Scientist: The target is a DUF2285 domain-containing protein from Mycobacteriaceae: MGKWDDDIPLQPRGSVQPSSVAALLRTLKLTDASEHDQSAGIRAWLKNHKPSPGMEYSLRRKGYGSLLDSRATA

The starting antibody Fv is: VH: QVQLVQSGAEVKKPGSSVKVSCKASGGTSSSFIISWVRQAPGQGLEWMGRIAPVLDETNYAQKFQGRVTITADKSTSTAYMELSSLRSEDTAVYYCAREDLIDDPDDGDVLEIVWGQGTAVTVSS VL: DIQMTQSPSSLSASVGDRVTITCRASQSISSALSWYQQKPGKAPKLLIYAASNLQSGVPSRFSGSGSGTDFTLTITSLQPEDFATYYCQQEYSWVYTFGQGTKVEIK

Backbone model:
Amino acid sequence: MGKWDDDIPLQPRGSVQPSSVAALLRTLKLTDASEHDQSAGIRAWLKNHKPSPGMEYSLRRKGYGSLLDSRATA
Amino acid sequence: QVQLVQSGAEVKKPGSSVKVSCKASGGTSSSFIISWVRQAPGQGLEWMGRIAPVLDETNYAQKFQGRVTITADKSTSTAYMELSSLRSEDTAVYYCAREDLIDDPDDGDVLEIVWGQGTAVTVSS
Amino acid sequence: DIQMTQSPSSLSASVGDRVTITCRASQSISSALSWYQQKPGKAPKLLIYAASNLQSGVPSRFSGSGSGTDFTLTITSLQPEDFATYYCQQEYSWVYTFGQGTKVEIK
């Protein structure tokens, strides 16, 4: 359980999903976090969300592309 | 900003290996990709493989799988490409390229790409 | 690996001409396609990324379009400095691939 995963609940969600890695890290409050914490946050977010085409492109071009394929094969 | 400087030209015998270095200066992000691309005389660009240091992952084009090894040393900001079992058709200029998708508050995400100067490798018997 | 096929392999054109180069992927790559320009003895120069985004510093006479499998690079008014070889590259897969290139020569 990470510090960015406080209440992934059945609760209503409001807002627009992020469309880039930078926007995702801002939403997770991980922009200034270590590389390890950023990677862990992105991985956790992907378990619970389907990324938009823009987010997929951003993930691939920033070196996180395998997280998309691993999620698909899990 | 980011600059990539590659090691110097090499002349190699068939059957040997070559290891080309690519040193980055000026970059601080760890969420970028380093690719290796070669070009034989008079031929097109050929992508060989990449390393994504953020996840410590490498991927290779099928043609080079088993002969190429790409590594990175974070302490020296240097990536390496080693090609083994060299043949005359491996004679080429070898490039490294760094790409990073930069968050620009005014323009949204902008792609930064920088190429090294190229390293000529000649394989002759 | 995803194959990228460019057409034509070469073309001759005059200054002021409109030039169109196409690139076809062997499977859908969404919009994950870049266009590069290369002159002899130089590293490639990025022109277009994500199919249609013009790189900073690239003249507006260059444009890219397409998604899925079919992509186009257009130069609307060819200039003397545009005589070069052009390559597409897909970055959808973690194994990138280049097209074979299109040489644009002066007529």

Where does it sit?

Colleague: On a mostly helical site centered on target Y57 through D69, including the basic R60, R61 and K62. Antibody residues are labelled heavy or light and numbered sequentially along each chain; the others are the target's. All structures and effects here come from computer predictions, not measurements.

Scientist: Heavy D103, in CDR-H3, lies against A22 and forms a salt bridge with R26. What does heavy D103Y do?

Colleague: Predicted binding is about the same, so the start remains the running best. Tyrosine rests against A22 and R26, perhaps making up in packing for the lost charge pair.

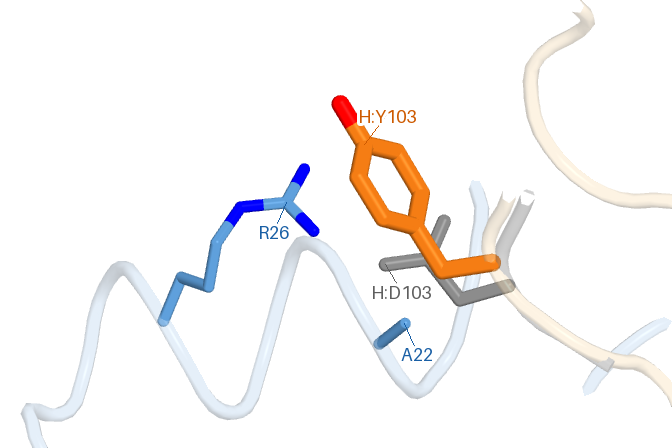
Heavy D103Y near target A22 and R26, with the old side chain gray, the new one orange and target residues blue. The close-ups each come from a single predicted structure, whose polar contacts are dashed; only those that persist from model to model count as bonds in the text.

Scientist: Light S34, in CDR-L1, only grazes R61. What about light S34Y?

Colleague: That variant is expected to be a far weaker binder. It has no reliable modelled placement, but a large ring probably crowds the space around R61.

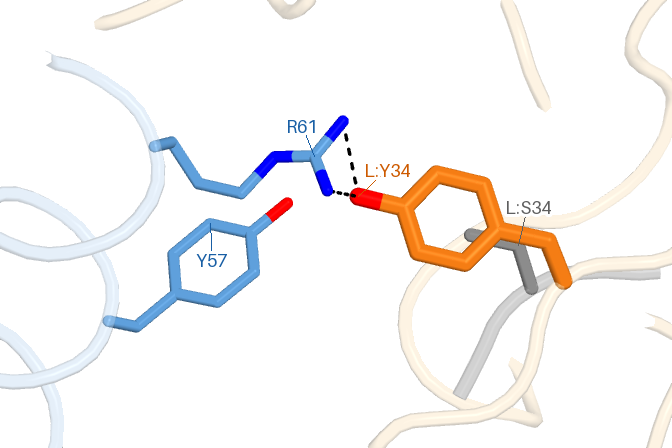
Light S34Y with target Y57 and R61.

Scientist: Light Y49 is a framework residue that brushes Y57. How does light Y49N fare?

Colleague: The calculation is essentially indifferent, and the substitution is not kept. Asparagine hydrogen-bonds to Y57, apparently a fair trade for the ring's marginal contact.

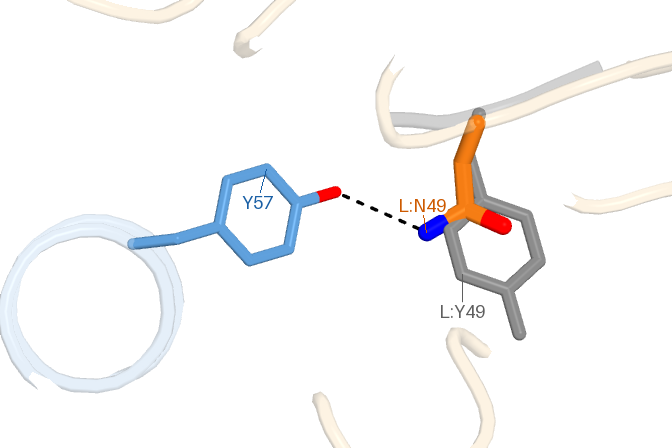
Light Y49N beside target Y57.

Scientist: Light E91, in CDR-L3, lies along R61 and pairs with its charge. And light E91L?

Colleague: It is predicted to bind worse, with an uncertain binding geometry. Leucine gives up the salt bridge, and its branched shape may fit too poorly to compensate.

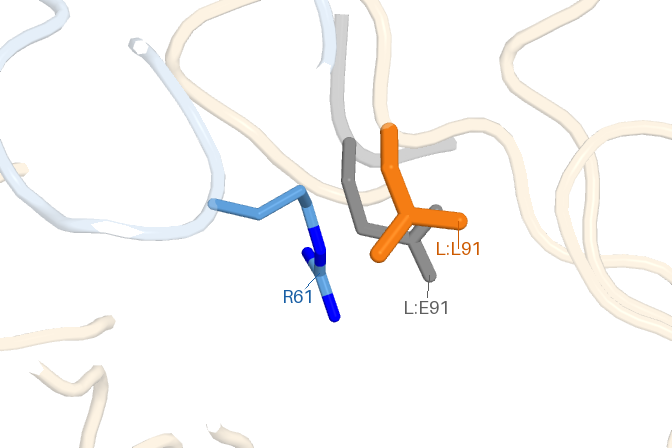
Light E91L beside target R61.

Scientist: Back at light Y49, with its glancing contact to Y57, what happens with light Y49L?

Colleague: Predicted binding hardly changes, and the running best stands. Leucine skims Y57 and R61. Elsewhere, gains such as a hydrogen bond from heavy R50 to the R60 backbone may offset losses such as light A50's contact with Y57.

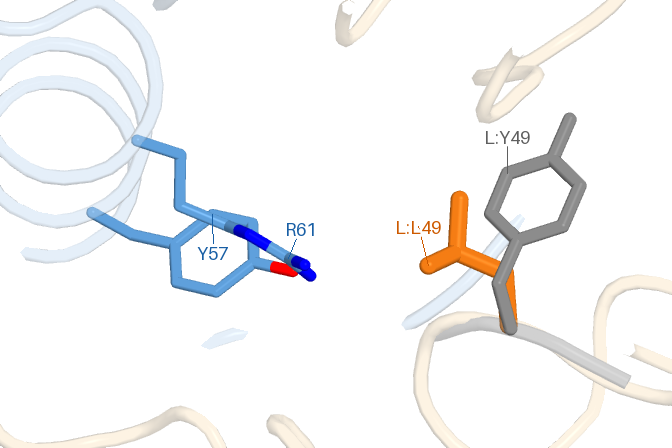
Light Y49L with target Y57 and R61, the old binder superimposed on the new pose.

Scientist: Heavy L55, in CDR-H2, nestles against Y64 and L67. What comes of heavy L55N?

Colleague: The calculation strongly disfavors it and cannot settle on an arrangement. Y64 and L67 offer a hydrophobic surface, which a polar amide presumably covers poorly.

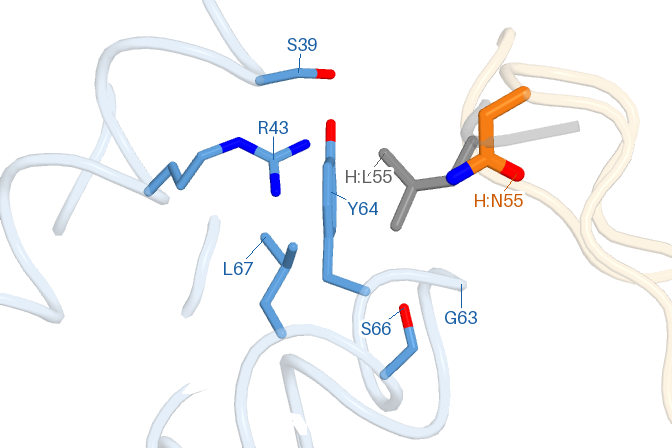
Heavy L55N superimposed on the earlier pose, near target Y64, S66 and L67.

Scientist: Heavy S31, in CDR-H1, touches K62 and hydrogen-bonds to it. How about heavy S31I?

Colleague: Predicted binding is weaker. Isoleucine still touches K62, and light W94 picks up G65, but the hydrogen bond is gone. The lysine seems to prefer a small polar neighbor.

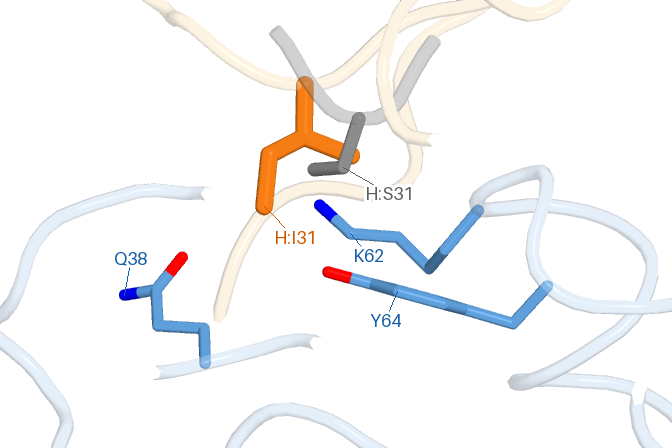
Heavy S31I with target Q38, K62 and Y64.

Scientist: Light Y49V also replaces the tyrosine that brushes Y57. What is the prediction?

Colleague: It is predicted to bind much worse, and its position on the target is unclear. Since asparagine and leucine are tolerated, losing the ring does not explain this. Valine's branching next to the backbone may disturb the local structure.

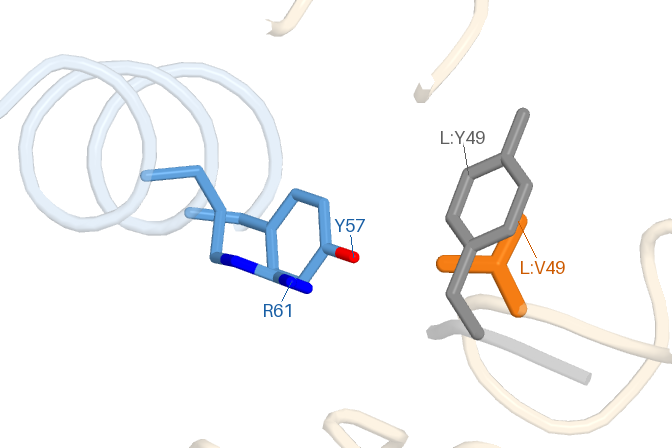
Light Y49V with target Y57 and R61.

Scientist: Heavy L111, in CDR-H3, leans on R61. What does heavy L111W give?

Colleague: A much weaker binder is expected, with no trustworthy model of the complex. Several antibody side chains already surround R61, so tryptophan is probably too bulky.

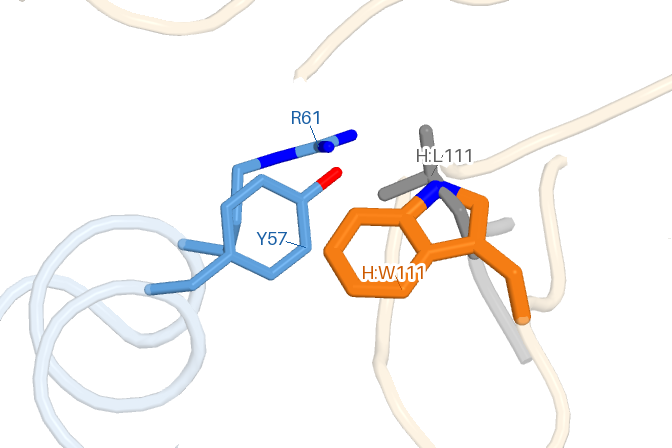
Heavy L111W with target Y57 and R61.

Scientist: Heavy I33, in CDR-H1, sits against R61 and G63. And heavy I33D?

Colleague: Predicted binding is far weaker, and the docking becomes uncertain. An acid near arginine sounds attractive, but this spot likely needs nonpolar contact, and burying a charge is costly.

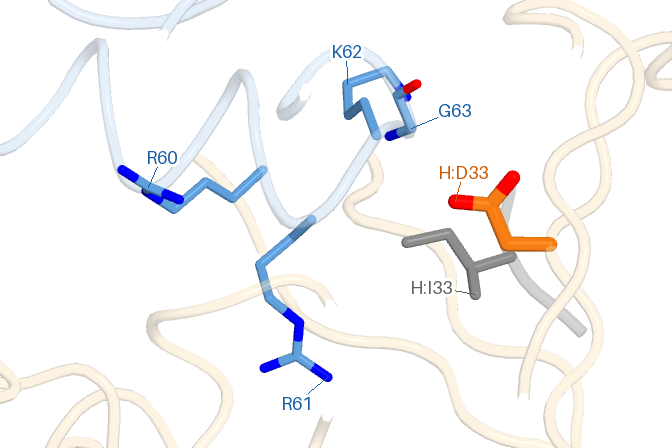
Heavy I33D superimposed on the earlier pose, with target R60, R61, K62 and G63.

Scientist: Heavy E57, in CDR-H2, hydrogen-bonds to S66. What follows from heavy E57N?

Colleague: It is disfavored by the calculation. Asparagine keeps a bond to S66, while heavy S31 trades its earlier K62 contacts for a bond to that residue's backbone. Glutamate's reach or charge may matter, though the contacts give no clear cause.

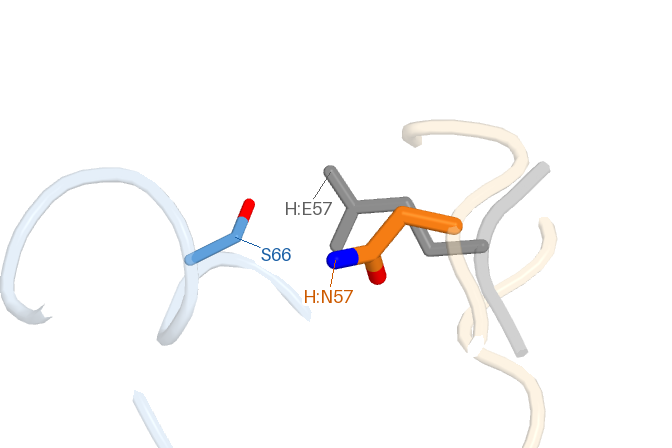
Heavy E57N beside target S66.

Scientist: Light E91M replaces the glutamate that lies along R61 and forms a salt bridge with it. How does it compare?

Colleague: It is predicted to bind better and becomes the running best. Methionine lies against R61, its backbone hydrogen-bonds to that arginine, and light Y96 gains a hydrogen bond to R61 too. Leucine also lacks the charge, so the difference is plausibly methionine's flexible, unbranched shape. Heavy E99 still offers R61 an acidic partner.

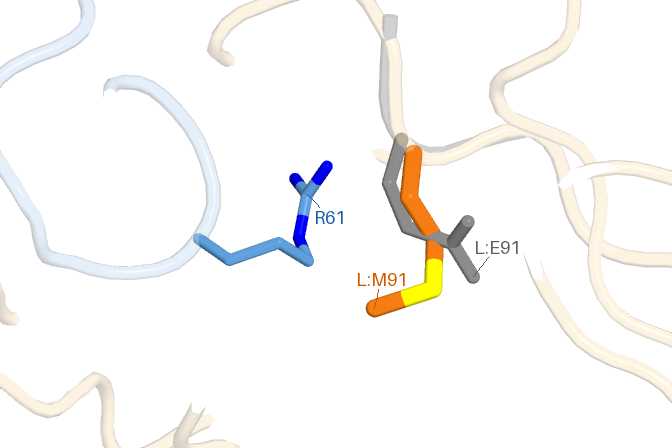
Light E91M beside target R61.

Scientist: With light M91 in place, heavy I33 still contacts R61 and G63. What about heavy I33N?

Colleague: That is expected to be a weaker binder. Asparagine hydrogen-bonds to the R61 backbone and heavy E57 gains contacts at G65 and S66. However, isoleucine's packing goes, as do heavy L111's on R61, heavy L101's on K62 and heavy S31's bond to K62. The new polar contacts apparently cannot replace these.

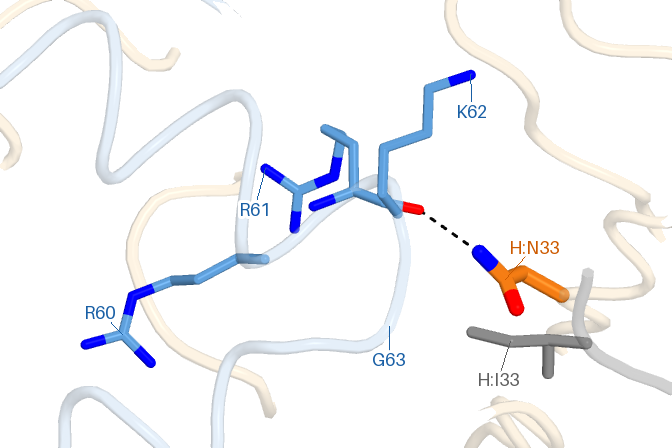
Heavy I33N with target R60, R61, K62 and G63.

Scientist: In the running best, light W94 of CDR-L3 rests on S66. What does light W94Q do?

Colleague: Predicted binding is stronger, so this substitution joins light E91M in the running best. Glutamine hydrogen-bonds to R60, although heavy L101 loses its packing against K62. An amide probably suits this polar edge better than a large aromatic ring.

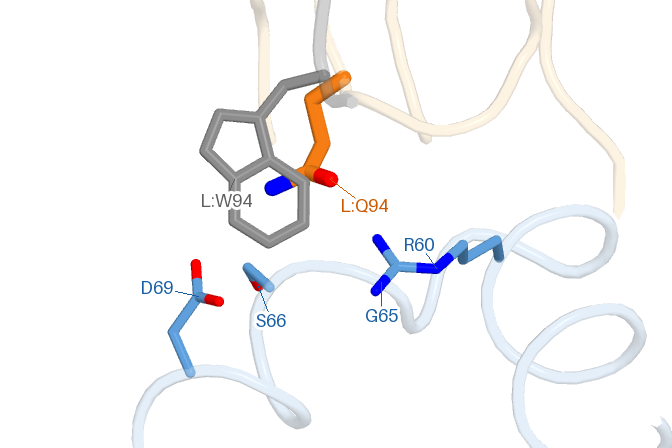
Light W94Q with target R60, G65, S66 and D69.

Scientist: On that background, how does heavy I33F fare, replacing the isoleucine against R61 and G63?

Colleague: It is predicted to bind far worse. Phenylalanine touches both, and heavy L101 regains its K62 packing, but heavy A52 and V54 lose G63, and heavy K74 loses its salt bridge with E35. The ring may wedge the surfaces apart. Together with aspartate and asparagine, this suggests that both size and hydrophobicity matter here.

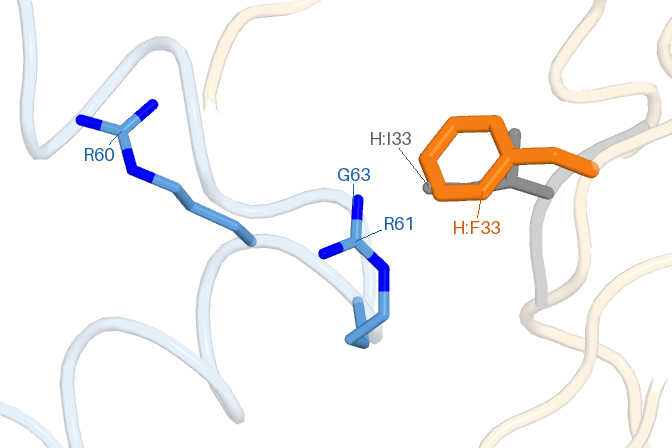
Heavy I33F with target R60, R61 and G63.

Scientist: Light V95, in CDR-L3, has no consistent contact with the target. And light V95T?

Colleague: The calculation sees little difference, and valine stays. The similarly shaped threonine makes no lasting contact either. Heavy L111 slips off R61, with no evident net cost.

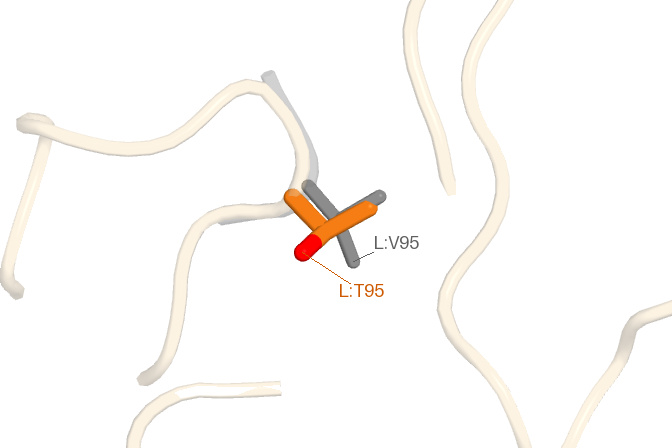
Light V95T, with no target residue close enough to be drawn.

Scientist: Which design comes out best overall?

Colleague: The one carrying light E91M/W94Q. It is predicted to bind far better than the start, with moderate confidence in the modelled interface. Its sequence is: VH: QVQLVQSGAEVKKPGSSVKVSCKASGGTSSSFIISWVRQAPGQGLEWMGRIAPVLDETNYAQKFQGRVTITADKSTSTAYMELSSLRSEDTAVYYCAREDLIDDPDDGDVLEIVWGQGTAVTVSS VL: DIQMTQSPSSLSASVGDRVTITCRASQSISSALSWYQQKPGKAPKLLIYAASNLQSGVPSRFSGSGSGTDFTLTITSLQPEDFATYYCQQMYSQVYTFGQGTKVEIK

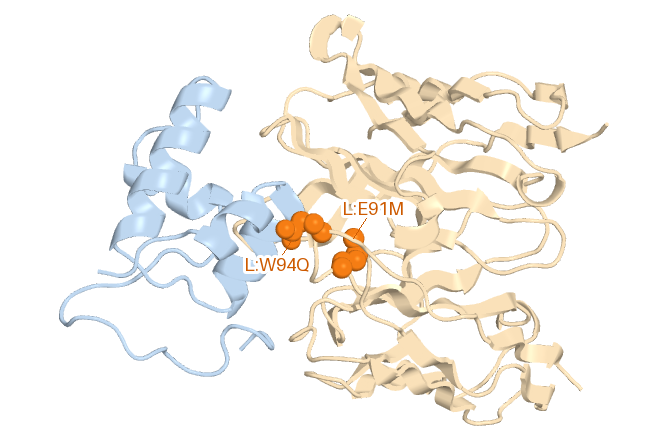
The final complex, with the target pale blue, the binder pale orange and side chains that differ from the start as orange spheres.

Scientist: So what does this target want from a binder?

Colleague: The predictions favor a close fit around R61, with isoleucine at heavy 33, leucine at heavy 111, flexible methionine at light 91, a salt bridge from heavy E99 and a hydrogen bond from light Y96. They favor glutamine at light 94 for R60, hydrophobic leucine at heavy 55 for Y64 and L67, serine at heavy 31 for K62, and glutamate at heavy 57 for S66. Heavy D100 also pairs with K62 and heavy L101 covers Y57, S58 and R61, though neither is varied here.

Heavy 103 and light 95 tolerate the substitutions tried, and light 49 accepts asparagine or leucine but not valine. The calculation disfavors aromatic bulk near R61 at light 34, heavy 33 and heavy 111, polar replacements at heavy 33 and 55, and leucine at light 91. Basic as the site is, fit around R61 appears to count for more than additional acidic partners.